Changing a nanobody against a MurR/RpiR family regulator

The target is a MurR/RpiR family transcriptional regulator from Caldifermentibacillus hisashii, possibly a single domain of it.

Target sequence: MQFQERIQKYEYKLNDTDDQIIEYIINHKQEITNISIQTLASRLYTVPNTIVRLSKKLGYDGFSHLKNSLKDELVNREIPVENSTYSIIKKHLN

Starting nanobody, numbered sequentially along the chain: QVQLQESGGGLVQAGGSLRLSCAASGRIYLLDGMGWFRQAPGKEREFVAAVSWSRGFTYYADSVKGRFTISRDNAKNTVFLQMNSLKPEDTAVYYCAGSWNLGWFRLKDAANYWGKGTQVTVSS

Folding the sequences together gives this model.
């Protein structure tokens, strides 16, 4: 389940603070996968427990699970520009 | 959720111009891009144009290149479709679409949000 898909599924649990954290994550996905929870909490002017609670609201086991899920998501998104025409044609088996 | 609202459709004579707008509201931070599709009576919905936030590129169907221009506002919550040199073949309902994962050319397959559409009629 992709990150934005989780946000849509669990939106009824989210408050304004959660939205601010989520917006930051969406805009910094690559960086998020390479930093600690302490570094992220510091950048967001909050504490690690707030990030843990958000991760659990989104159906993750914690921040480490969220981070690993984002890594997998980013790896599976890579489509070279040369393959743009290929994506328009759509592979029948995808 | 994200809501999409189109405006600017109408009746115009061939060779004329129209400008469509689509405003997004709600959790707009979910969107990685927006675009336009159209559907003529008895035909399948077809891609027209799209713009990606993360890649900064615009995409056009071959049938509209050089005549249509997609653009967005600074707040990234409204896109516009400037339609010039309109032809009767451009007559359709135009739908705004939004996606949280607008990789190249995935909007037509993975659009997550749709507007209700706006009618464009080009008379000869």
């Amino acid at each position: 389940m992709q990150f934005q898909e989780r946000i849509q599924k669990y939106e009824y649990k989210l408050n304004d603070t959660d939205d601010q954290i989520i917006e930051y994550i969406i805009n910094h996905k690559q960086e998020i996968t390479n930093i600690s929870i302490q570094t992220l909490a510091s950048r967001l002017y909050t504490v690690p427990n707030t990030i843990v609670r958000l991760s659990k609201k989104l159906g993750y086991d914690g921040f480490s699970h969220l981070k690993n899920s984002l890594k997998d998501e980013l790896v599976n998104r890579e489509i070279p520009v040369e393959n743009s025409t290929y994506s328009i044609i759509k592979k029948h088996l995808n | 959720q994200v809501q999409l609202q189109e405006s600017g459709g109408g009746l115009v004579q061939a060779g004329g111009s129209l400008r469509l707008s689509c405003a997004a509201s709600g959790r707009i931070y979910l969107l990685d891009g927006m675009g336009w599709f159209r559907q003529a009576p008895g035909k399948e919905r077809e891609f027209v144009a799209a713009v990606s936030w993360s890649r900064g590129f615009t995409y056009y169907a071959d049938s509209v290149k050089g005549r249509f221009t997609i653009s967005r506002d600074n707040a990234k919550n409204t896109v516009f479709l400037q339609m010039n040199s309109l032809k009767p073949e451009d007559t359709a309902v135009y739908y705004c679409a939004g996606s949280w994962n607008l990789g190249w050319f995935r909007l037509k397959d993975a659009a997550n949000y749709w507007g209700k559409g706006t009618q464009v009629t080009v008379s000869s």

All structures and binding outcomes here are computational estimates, and none has been measured.

Mutant 1. With the starting nanobody as the template, what does p.Tyr29Met + p.Ser54Glu do? In CDR1, Tyr29 hydrogen-bonds to target Asp19 and lies against Asp19, Ile22, Glu23 and Ile26; Ser54 in CDR2 grazes target Arg77. Result: The pair is predicted to be tolerated, with no clear gain, and the template stays. The binder shifts, Met29 loses the hydrogen bond and the Ile22 contact, and Glu54 forms a salt bridge with Arg77. Loss and gain may cancel.

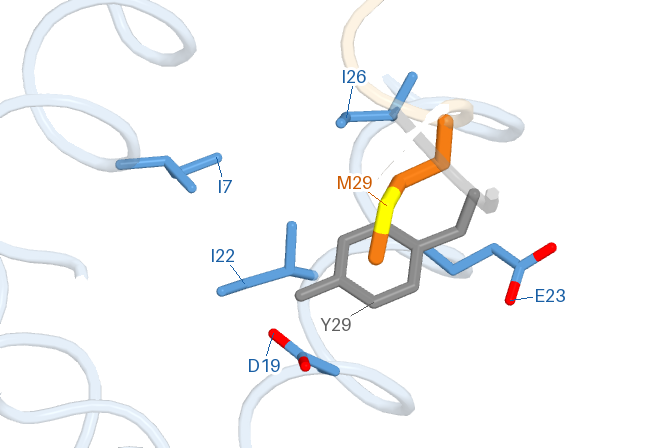
The p.Tyr29Met site beside target Asp19, Ile22, Glu23 and Ile26, with the old side chain gray, the new one orange and target residues blue. Throughout, dashed lines are the polar contacts of just the one model drawn; the text counts only contacts that most of the models share.

Mutant 2. How does p.Phe105Ser + p.Tyr113Gln fare in CDR3? Phe105 has no lasting target contact, while Tyr113 hydrogen-bonds to target Gln8. Result: It ranks far worse, and no reliable binding arrangement is found. Swapping two aromatic rings for smaller polar groups may unsettle the loop, though neither change is tested alone.

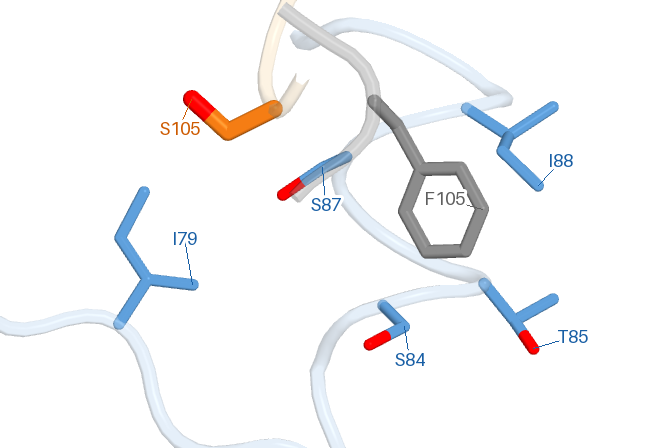
The p.Phe105Ser site, overlaid on the template's pose, near target Ile79, Ser87 and Ile88.

Mutant 3. What about p.Phe105Leu + p.Lys108Gln? Neither CDR3 residue is in regular contact with the target. Result: Predicted affinity is about unchanged, so the template stays. In a shifted pose, Leu105 brushes target Ile89 and Lys90, Gln108 remains unengaged, and binder Asn101 meets target Arg77. Position 105 apparently does not need a ring.

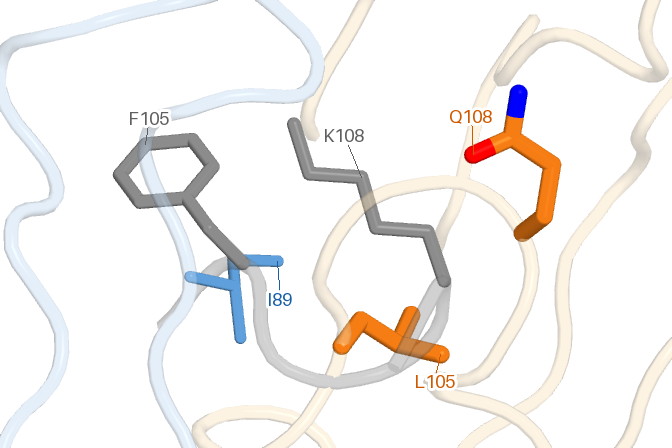
The p.Phe105Leu + p.Lys108Gln sites with target Ile89, the old binder overlaid on the new pose.

Mutant 4. What follows from p.Gly103Glu + p.Trp104Glu? These CDR3 neighbours have no consistent hold on the target. Result: The mutant comes out ahead in the prediction and becomes the template. The binder repositions, with Glu103 forming a salt bridge to target Arg77 and Glu104 resting against target Ile79. Negative charge probably suits the area around this arginine, though the two changes share the credit.

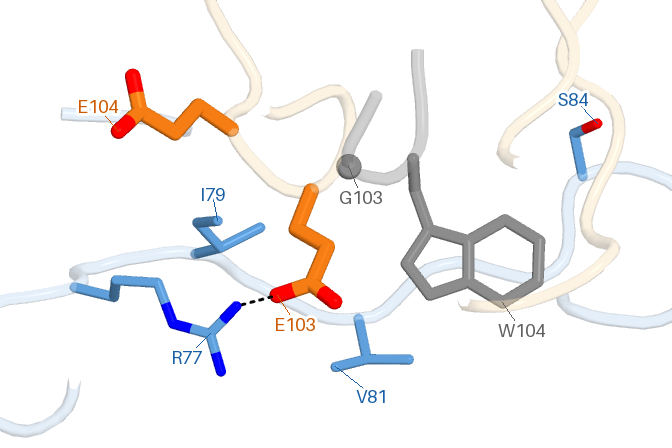
The p.Gly103Glu + p.Trp104Glu sites near target Arg77 and Ile79.

Mutant 5. How does p.Tyr29His + p.Phe57Val compare? Tyr29 still bonds to target Asp19 and covers Ile22, Glu23 and Ile26; Phe57 in CDR2 has no regular partner. Result: It ranks worse, and its placement is uncertain. Histidine's shorter, more polar side chain may not reach Asp19 while covering the isoleucines, but Val57 could also contribute.

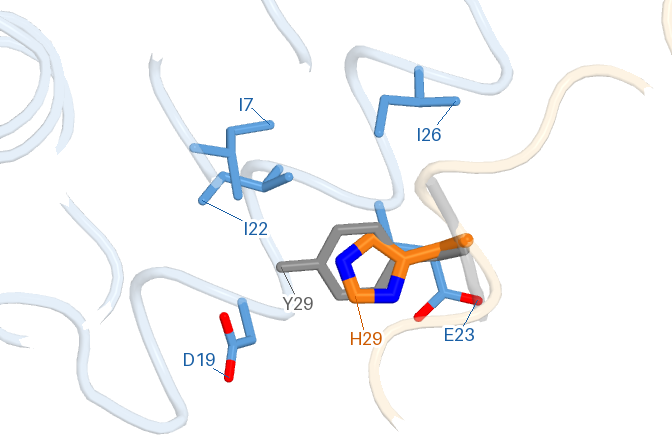
The p.Tyr29His site beside target Asp19, Ile22, Glu23 and Ile26.

Mutant 6. Where does p.Glu103Arg + p.Glu104Asn + p.Tyr113Ile lead? Glu103 pairs with target Arg77, Glu104 leans on target Ile79, and Tyr113 bonds to and lies against target Gln8. Result: Predicted affinity decreases sharply, with no dependable model of the complex. Removing both acids and adding a positive charge near Arg77 plausibly turns attraction into repulsion; the tyrosine's hydrogen bond is also given up.

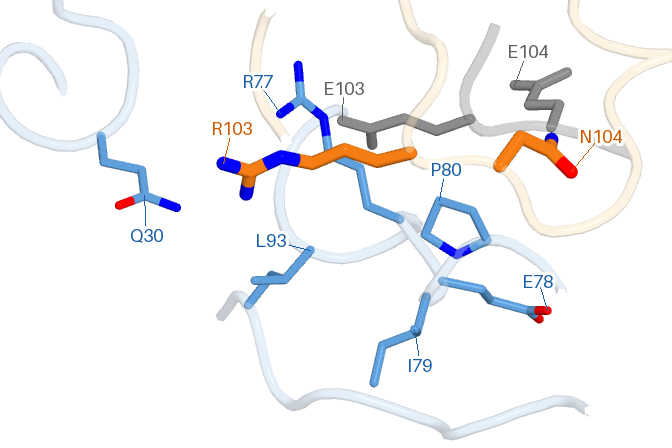
The p.Glu103Arg + p.Glu104Asn sites near target Arg77, Glu78 and Ile79.

Mutant 7. What is the effect of p.Arg27Glu + p.Phe57Tyr? Arg27 in CDR1 makes salt bridges with target Glu11 and Asp19, while Phe57 is unengaged. Result: The pair is predicted to be severely damaging, and the binder finds no convincing position. An acid facing two target acids is a likelier cause than the added hydroxyl at 57.

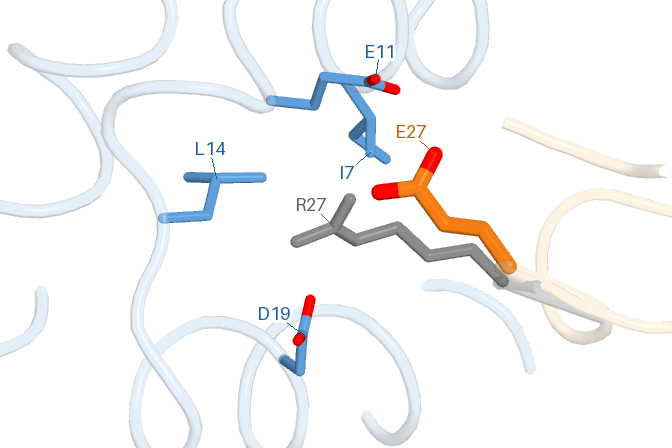
The p.Arg27Glu site, overlaid on the template's pose, near target Glu11 and Asp19.

Mutant 8. What happens with p.Trp100Gln + p.Glu103Tyr? In CDR3, Trp100 lies against target Gln4 and Glu5, and Glu103 pairs with target Arg77. Result: The mutant is far inferior by the score and cannot be placed reliably. It gives up both a broad packing surface and a salt bridge, and either loss could matter.

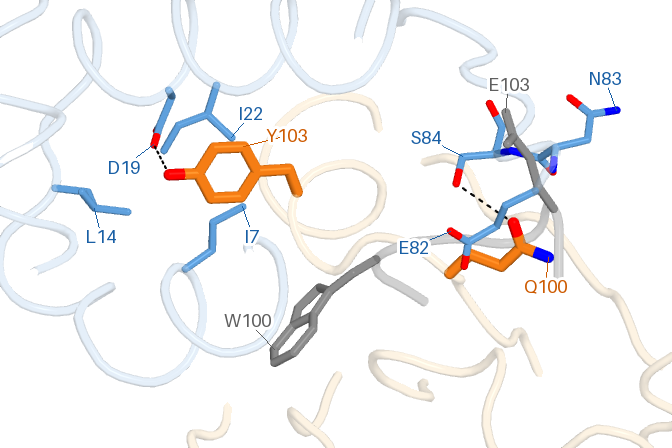
The p.Trp100Gln + p.Glu103Tyr sites, shown with target Ile7, Asp19, Glu82 and Ser84.

Mutant 9. How does p.Asn101Tyr + p.Leu107Arg perform? In CDR3, Asn101 only skims target Arg77, and Leu107 has no lasting contact. Result: Predicted affinity increases greatly, and this becomes the template. Tyr101 hydrogen-bonds to target Lys29 and Glu73 and nestles against both, as well as Leu74 and Arg77. As the binder shifts, its Leu30 backbone bonds to target Gln4, Trp100 reaches target Gln2, and Tyr59 meets target Tyr86. Arg107 stays unengaged, so the likely driver, though not isolated, is the tyrosine, whose ring covers nonpolar surface while its hydroxyl can donate and accept hydrogen bonds.

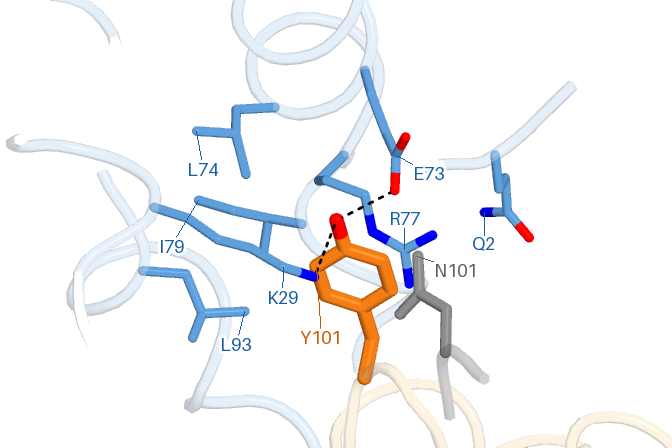
The p.Asn101Tyr site among target Lys29, Glu73, Leu74 and Arg77.

Mutant 10. What comes of p.Arg106Thr + p.Lys108Arg + p.Tyr113Leu, all in CDR3? Arg106 bonds to the backbone of target Tyr86 and contacts Tyr86 and Ser87; Lys108 is unengaged; Tyr113 bonds to and rests on target Gln8. Result: The trio is predicted to be advantageous and is carried forward as the template. Thr106 grazes target Ile89, Leu113 grazes Gln8, Arg108 sits near the like-charged target Arg77, and binder Tyr59 leaves Tyr86. None of that explains a gain. However, in the shifted pose, binder framework residues Gln1 and Val2 form new hydrogen bonds to Gln8, perhaps using room freed by the smaller leucine.

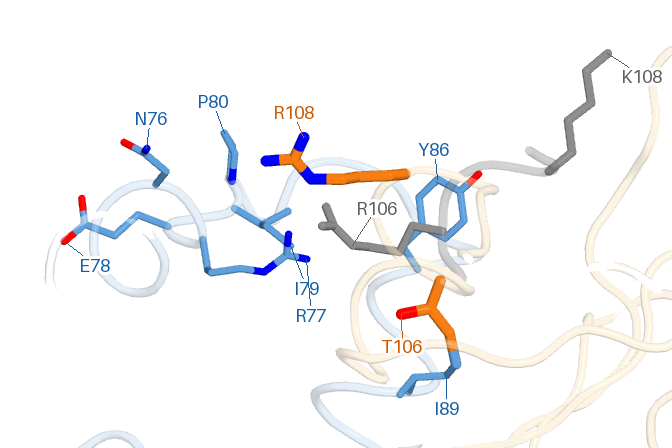
The p.Arg106Thr + p.Lys108Arg sites near target Arg77, Tyr86 and Ile89.

Mutant 11. What does p.Tyr29Asn + p.Asp109Asn bring? Tyr29 spans target Asp19, Ile22, Glu23 and Ile26; Asp109 in CDR3 has no regular partner. Result: It falls far behind in the prediction. Asn29 only brushes target Ile26, and Asn109 target Tyr86. The binder moves, and its Arg27 and Arg107 gain contacts, but Gln1 loses a bond to target Gln8 and Glu104 loses the salt bridge it makes with target Arg77 in the template. Asparagine seems too short to replace the ring.

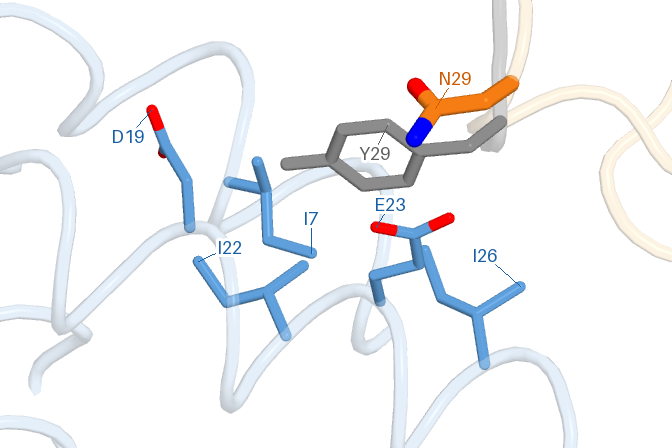
The p.Tyr29Asn site beside target Asp19, Ile22, Glu23 and Ile26.

Mutant 12. How does p.Phe57Asn + p.Trp100Asp + p.Asp109Phe turn out? Of the three, only Trp100 holds the target, across Gln2, Gln4, Glu5 and Gln8. Result: The mutant ranks far worse, without a trustworthy pose. Aspartate offers little of tryptophan's surface and would bring negative charge near Glu5, making it the main suspect.

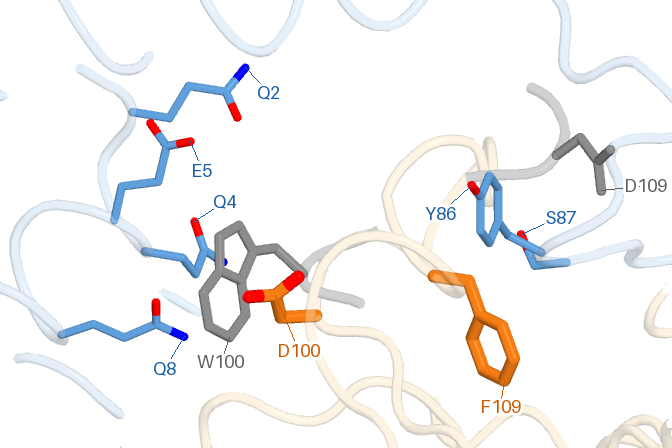
The p.Trp100Asp + p.Asp109Phe sites, shown with target Gln2, Gln4, Glu5, Gln8 and Tyr86.

Mutant 13. What about p.Tyr29Lys + p.Phe57Tyr + p.Asp109Tyr? Tyr29 bonds to target Asp19 and covers the neighbouring helix surface; Phe57 and Asp109 are unengaged. Result: Predicted affinity decreases steeply. Lys29 forms a salt bridge with target Glu23, Tyr57 skims target Lys90 and Lys91, and Tyr109 bonds to target Thr85. The repositioned binder again loses the Gln1 bond to target Gln8 and the Glu104 bridge to target Arg77. The new polar contacts apparently cannot repay these losses and the ring's packing.

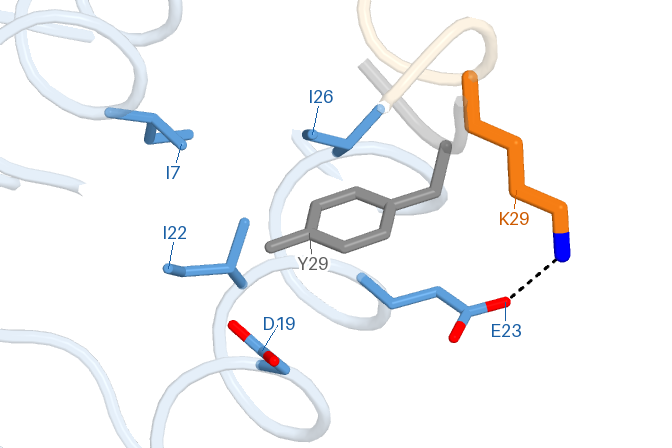
The p.Tyr29Lys site beside target Asp19, Ile22, Glu23 and Ile26.

Mutant 14. What follows from p.Tyr101Ile + p.Glu103His? Tyr101 engages target Lys29, Glu73, Leu74 and Arg77, while Glu103 now only grazes target Ile79. Result: The pair is predicted to be strongly damaging. Ile101 merely brushes target Gln2, His103 lies against Arg77, and the binder shifts so that its Gln1 and Val2 lose bonds to target Gln8. Isoleucine lacks tyrosine's reach and hydroxyl, so hydrophobicity alone is probably insufficient here.

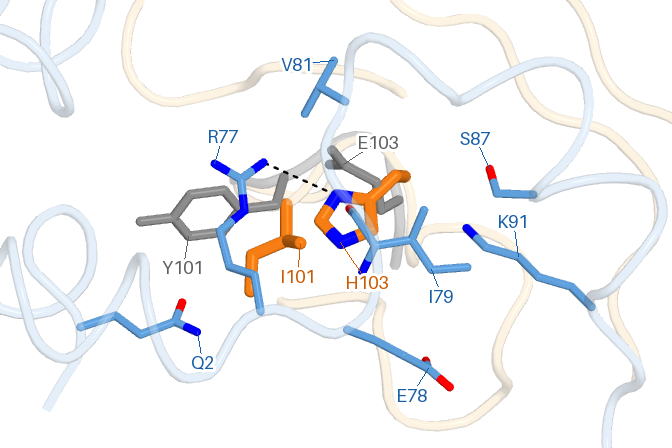
The p.Tyr101Ile + p.Glu103His sites near target Gln2, Arg77 and Ile79.

Mutant 15. How does p.Tyr29Asn + p.Tyr101Glu compare? Tyr29 hydrogen-bonds to target Asp19, Tyr101 to target Lys29 and Glu73, and each packs against several residues. Result: It is much inferior by the score, and no credible pose emerges. Two anchors probably go at once, and Glu101, although it could pair with Lys29, would also face Glu73.

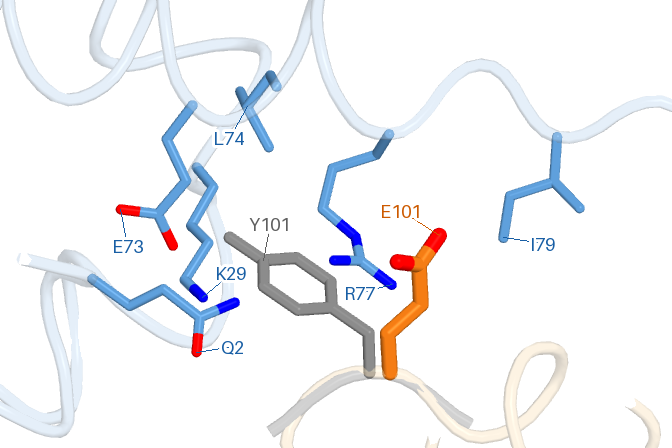
The p.Tyr101Glu site, overlaid on the template's pose, among target Lys29, Glu73, Leu74 and Arg77.

Mutant 16. What does p.Leu30Gly + p.Arg108Leu do? Leu30 in CDR1 fits against target Gln4, Ile7 and Gln8 and bonds to Gln4 through its backbone; Arg108 lies near the positive target Arg77. Result: The mutant ranks far worse, with its placement unresolved. Any relief of charge repulsion seems outweighed, most likely because glycine removes the leucine's packing and loosens CDR1.

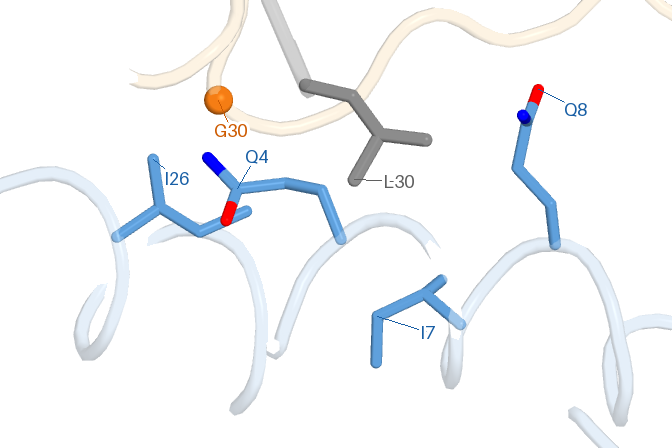
The p.Leu30Gly site, overlaid on the template's pose, near target Gln4, Ile7 and Gln8.

Mutant 17. Where does p.Tyr29Leu + p.Tyr101Arg + p.Thr106His lead? Tyr29 occupies the target patch around Asp19 and Ile22, Tyr101 the one around Glu73 and Leu74, and Thr106 skims target Ile89. Result: It comes out far behind in the prediction and has no well-defined pose. Losing both rings is the probable cause, and Arg101 would also sit near the positive target Lys29 and Arg77.

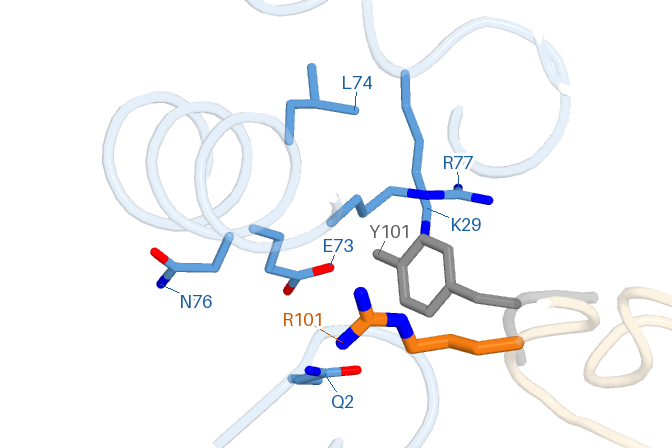
The p.Tyr101Arg site among target Lys29, Glu73, Leu74 and Arg77.

Mutant 18. What happens with p.Tyr29Leu + p.Arg107Lys? Tyr29 contacts target Asp19, Ile22, Glu23 and Ile26, while Arg107 has no lasting partner. Result: Predicted affinity decreases substantially. The binder shifts, Leu29 keeps only Ile26, and Lys107 meets target Glu78. Because the change at 107 is conservative, the loss points to position 29, where leucine can neither cover the whole patch nor bond to Asp19.

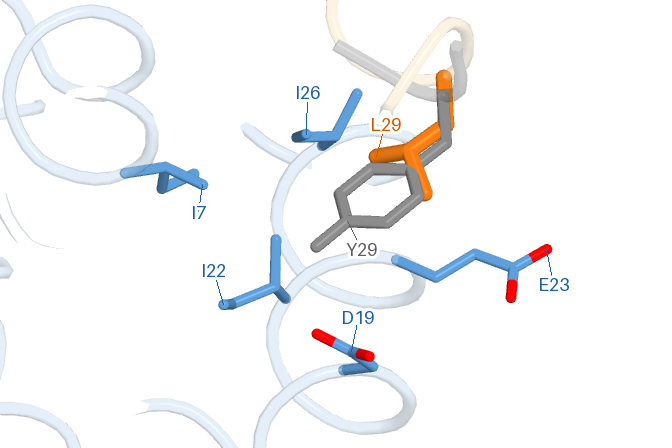
The p.Tyr29Leu site beside target Asp19, Ile22, Glu23 and Ile26.

Mutant 19. How does p.Tyr29Gly + p.Phe57Tyr + p.Thr58Ala fare? Tyr29 bonds to target Asp19 and covers Ile22, Glu23 and Ile26; the two CDR2 residues are unengaged. Result: The trio is predicted to be very damaging. Gly29 only grazes Ile26, and the binder moves, its Arg27 losing the bridge to target Glu11. Tyr57 now lies against target Ile88 and Lys90, and Ala58 makes a backbone bond with target Ile89, but these gains apparently cannot replace the CDR1 grip.

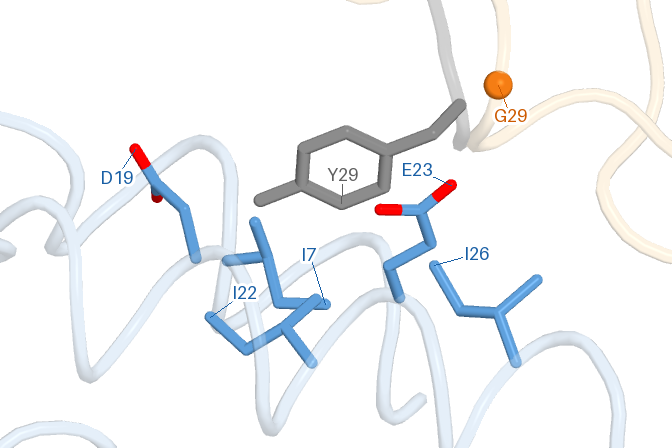
The p.Tyr29Gly site beside target Asp19, Ile22, Glu23 and Ile26.

The best design overall is mutant 10, which ranks far better than the start and has a confidently predicted interface. It carries p.Asn101Tyr + p.Gly103Glu + p.Trp104Glu + p.Arg106Thr + p.Leu107Arg + p.Lys108Arg + p.Tyr113Leu.

Final sequence: QVQLQESGGGLVQAGGSLRLSCAASGRIYLLDGMGWFRQAPGKEREFVAAVSWSRGFTYYADSVKGRFTISRDNAKNTVFLQMNSLKPEDTAVYYCAGSWYLEEFTRRDAANLWGKGTQVTVSS

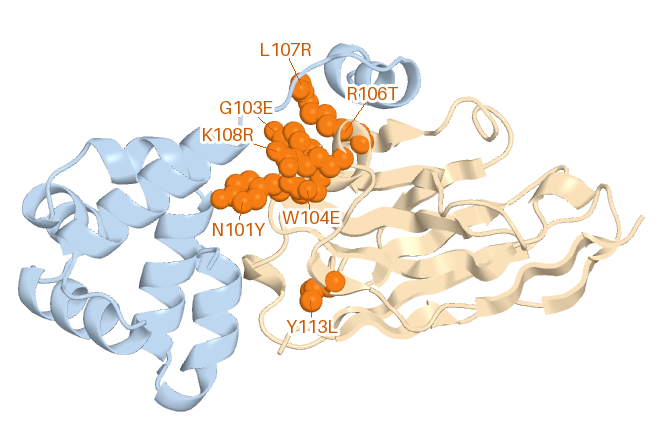
The whole final complex, with the target pale blue, the binder pale orange and side chains that differ from the start as orange spheres.

What does this target want from a binder? Every mutant combines changes, so the lessons for single positions are inferences. In CDR1, the predictions favor a positive Arg27 facing target Glu11 and Asp19, and a hydrophobic Leu30 against target Gln4, Ile7 and Gln8. At 29 they favor tyrosine, which bonds to target Asp19 while covering Ile22 and Ile26; only the long, nonpolar methionine breaks even, and it comes with a new salt bridge elsewhere.

In CDR3, they favor the broad ring of Trp100 across target Gln2, Gln4, Glu5 and Gln8, tyrosine at 101 between target Lys29 and Glu73, and an acid at 103 or 104 within reach of target Arg77. Leucine at 113 accompanies extra bonds from binder Gln1 and Val2 to target Gln8, and binder Asn112 bonds to target Gln2.

The predictions disfavor an acid at 27, glycine at 30, short or charged replacements for the rings at 29, 100 and 101, and positive charge in place of the acids near target Arg77. New contacts with target residues 85 to 91 do not make up for losing the tyrosine at 29.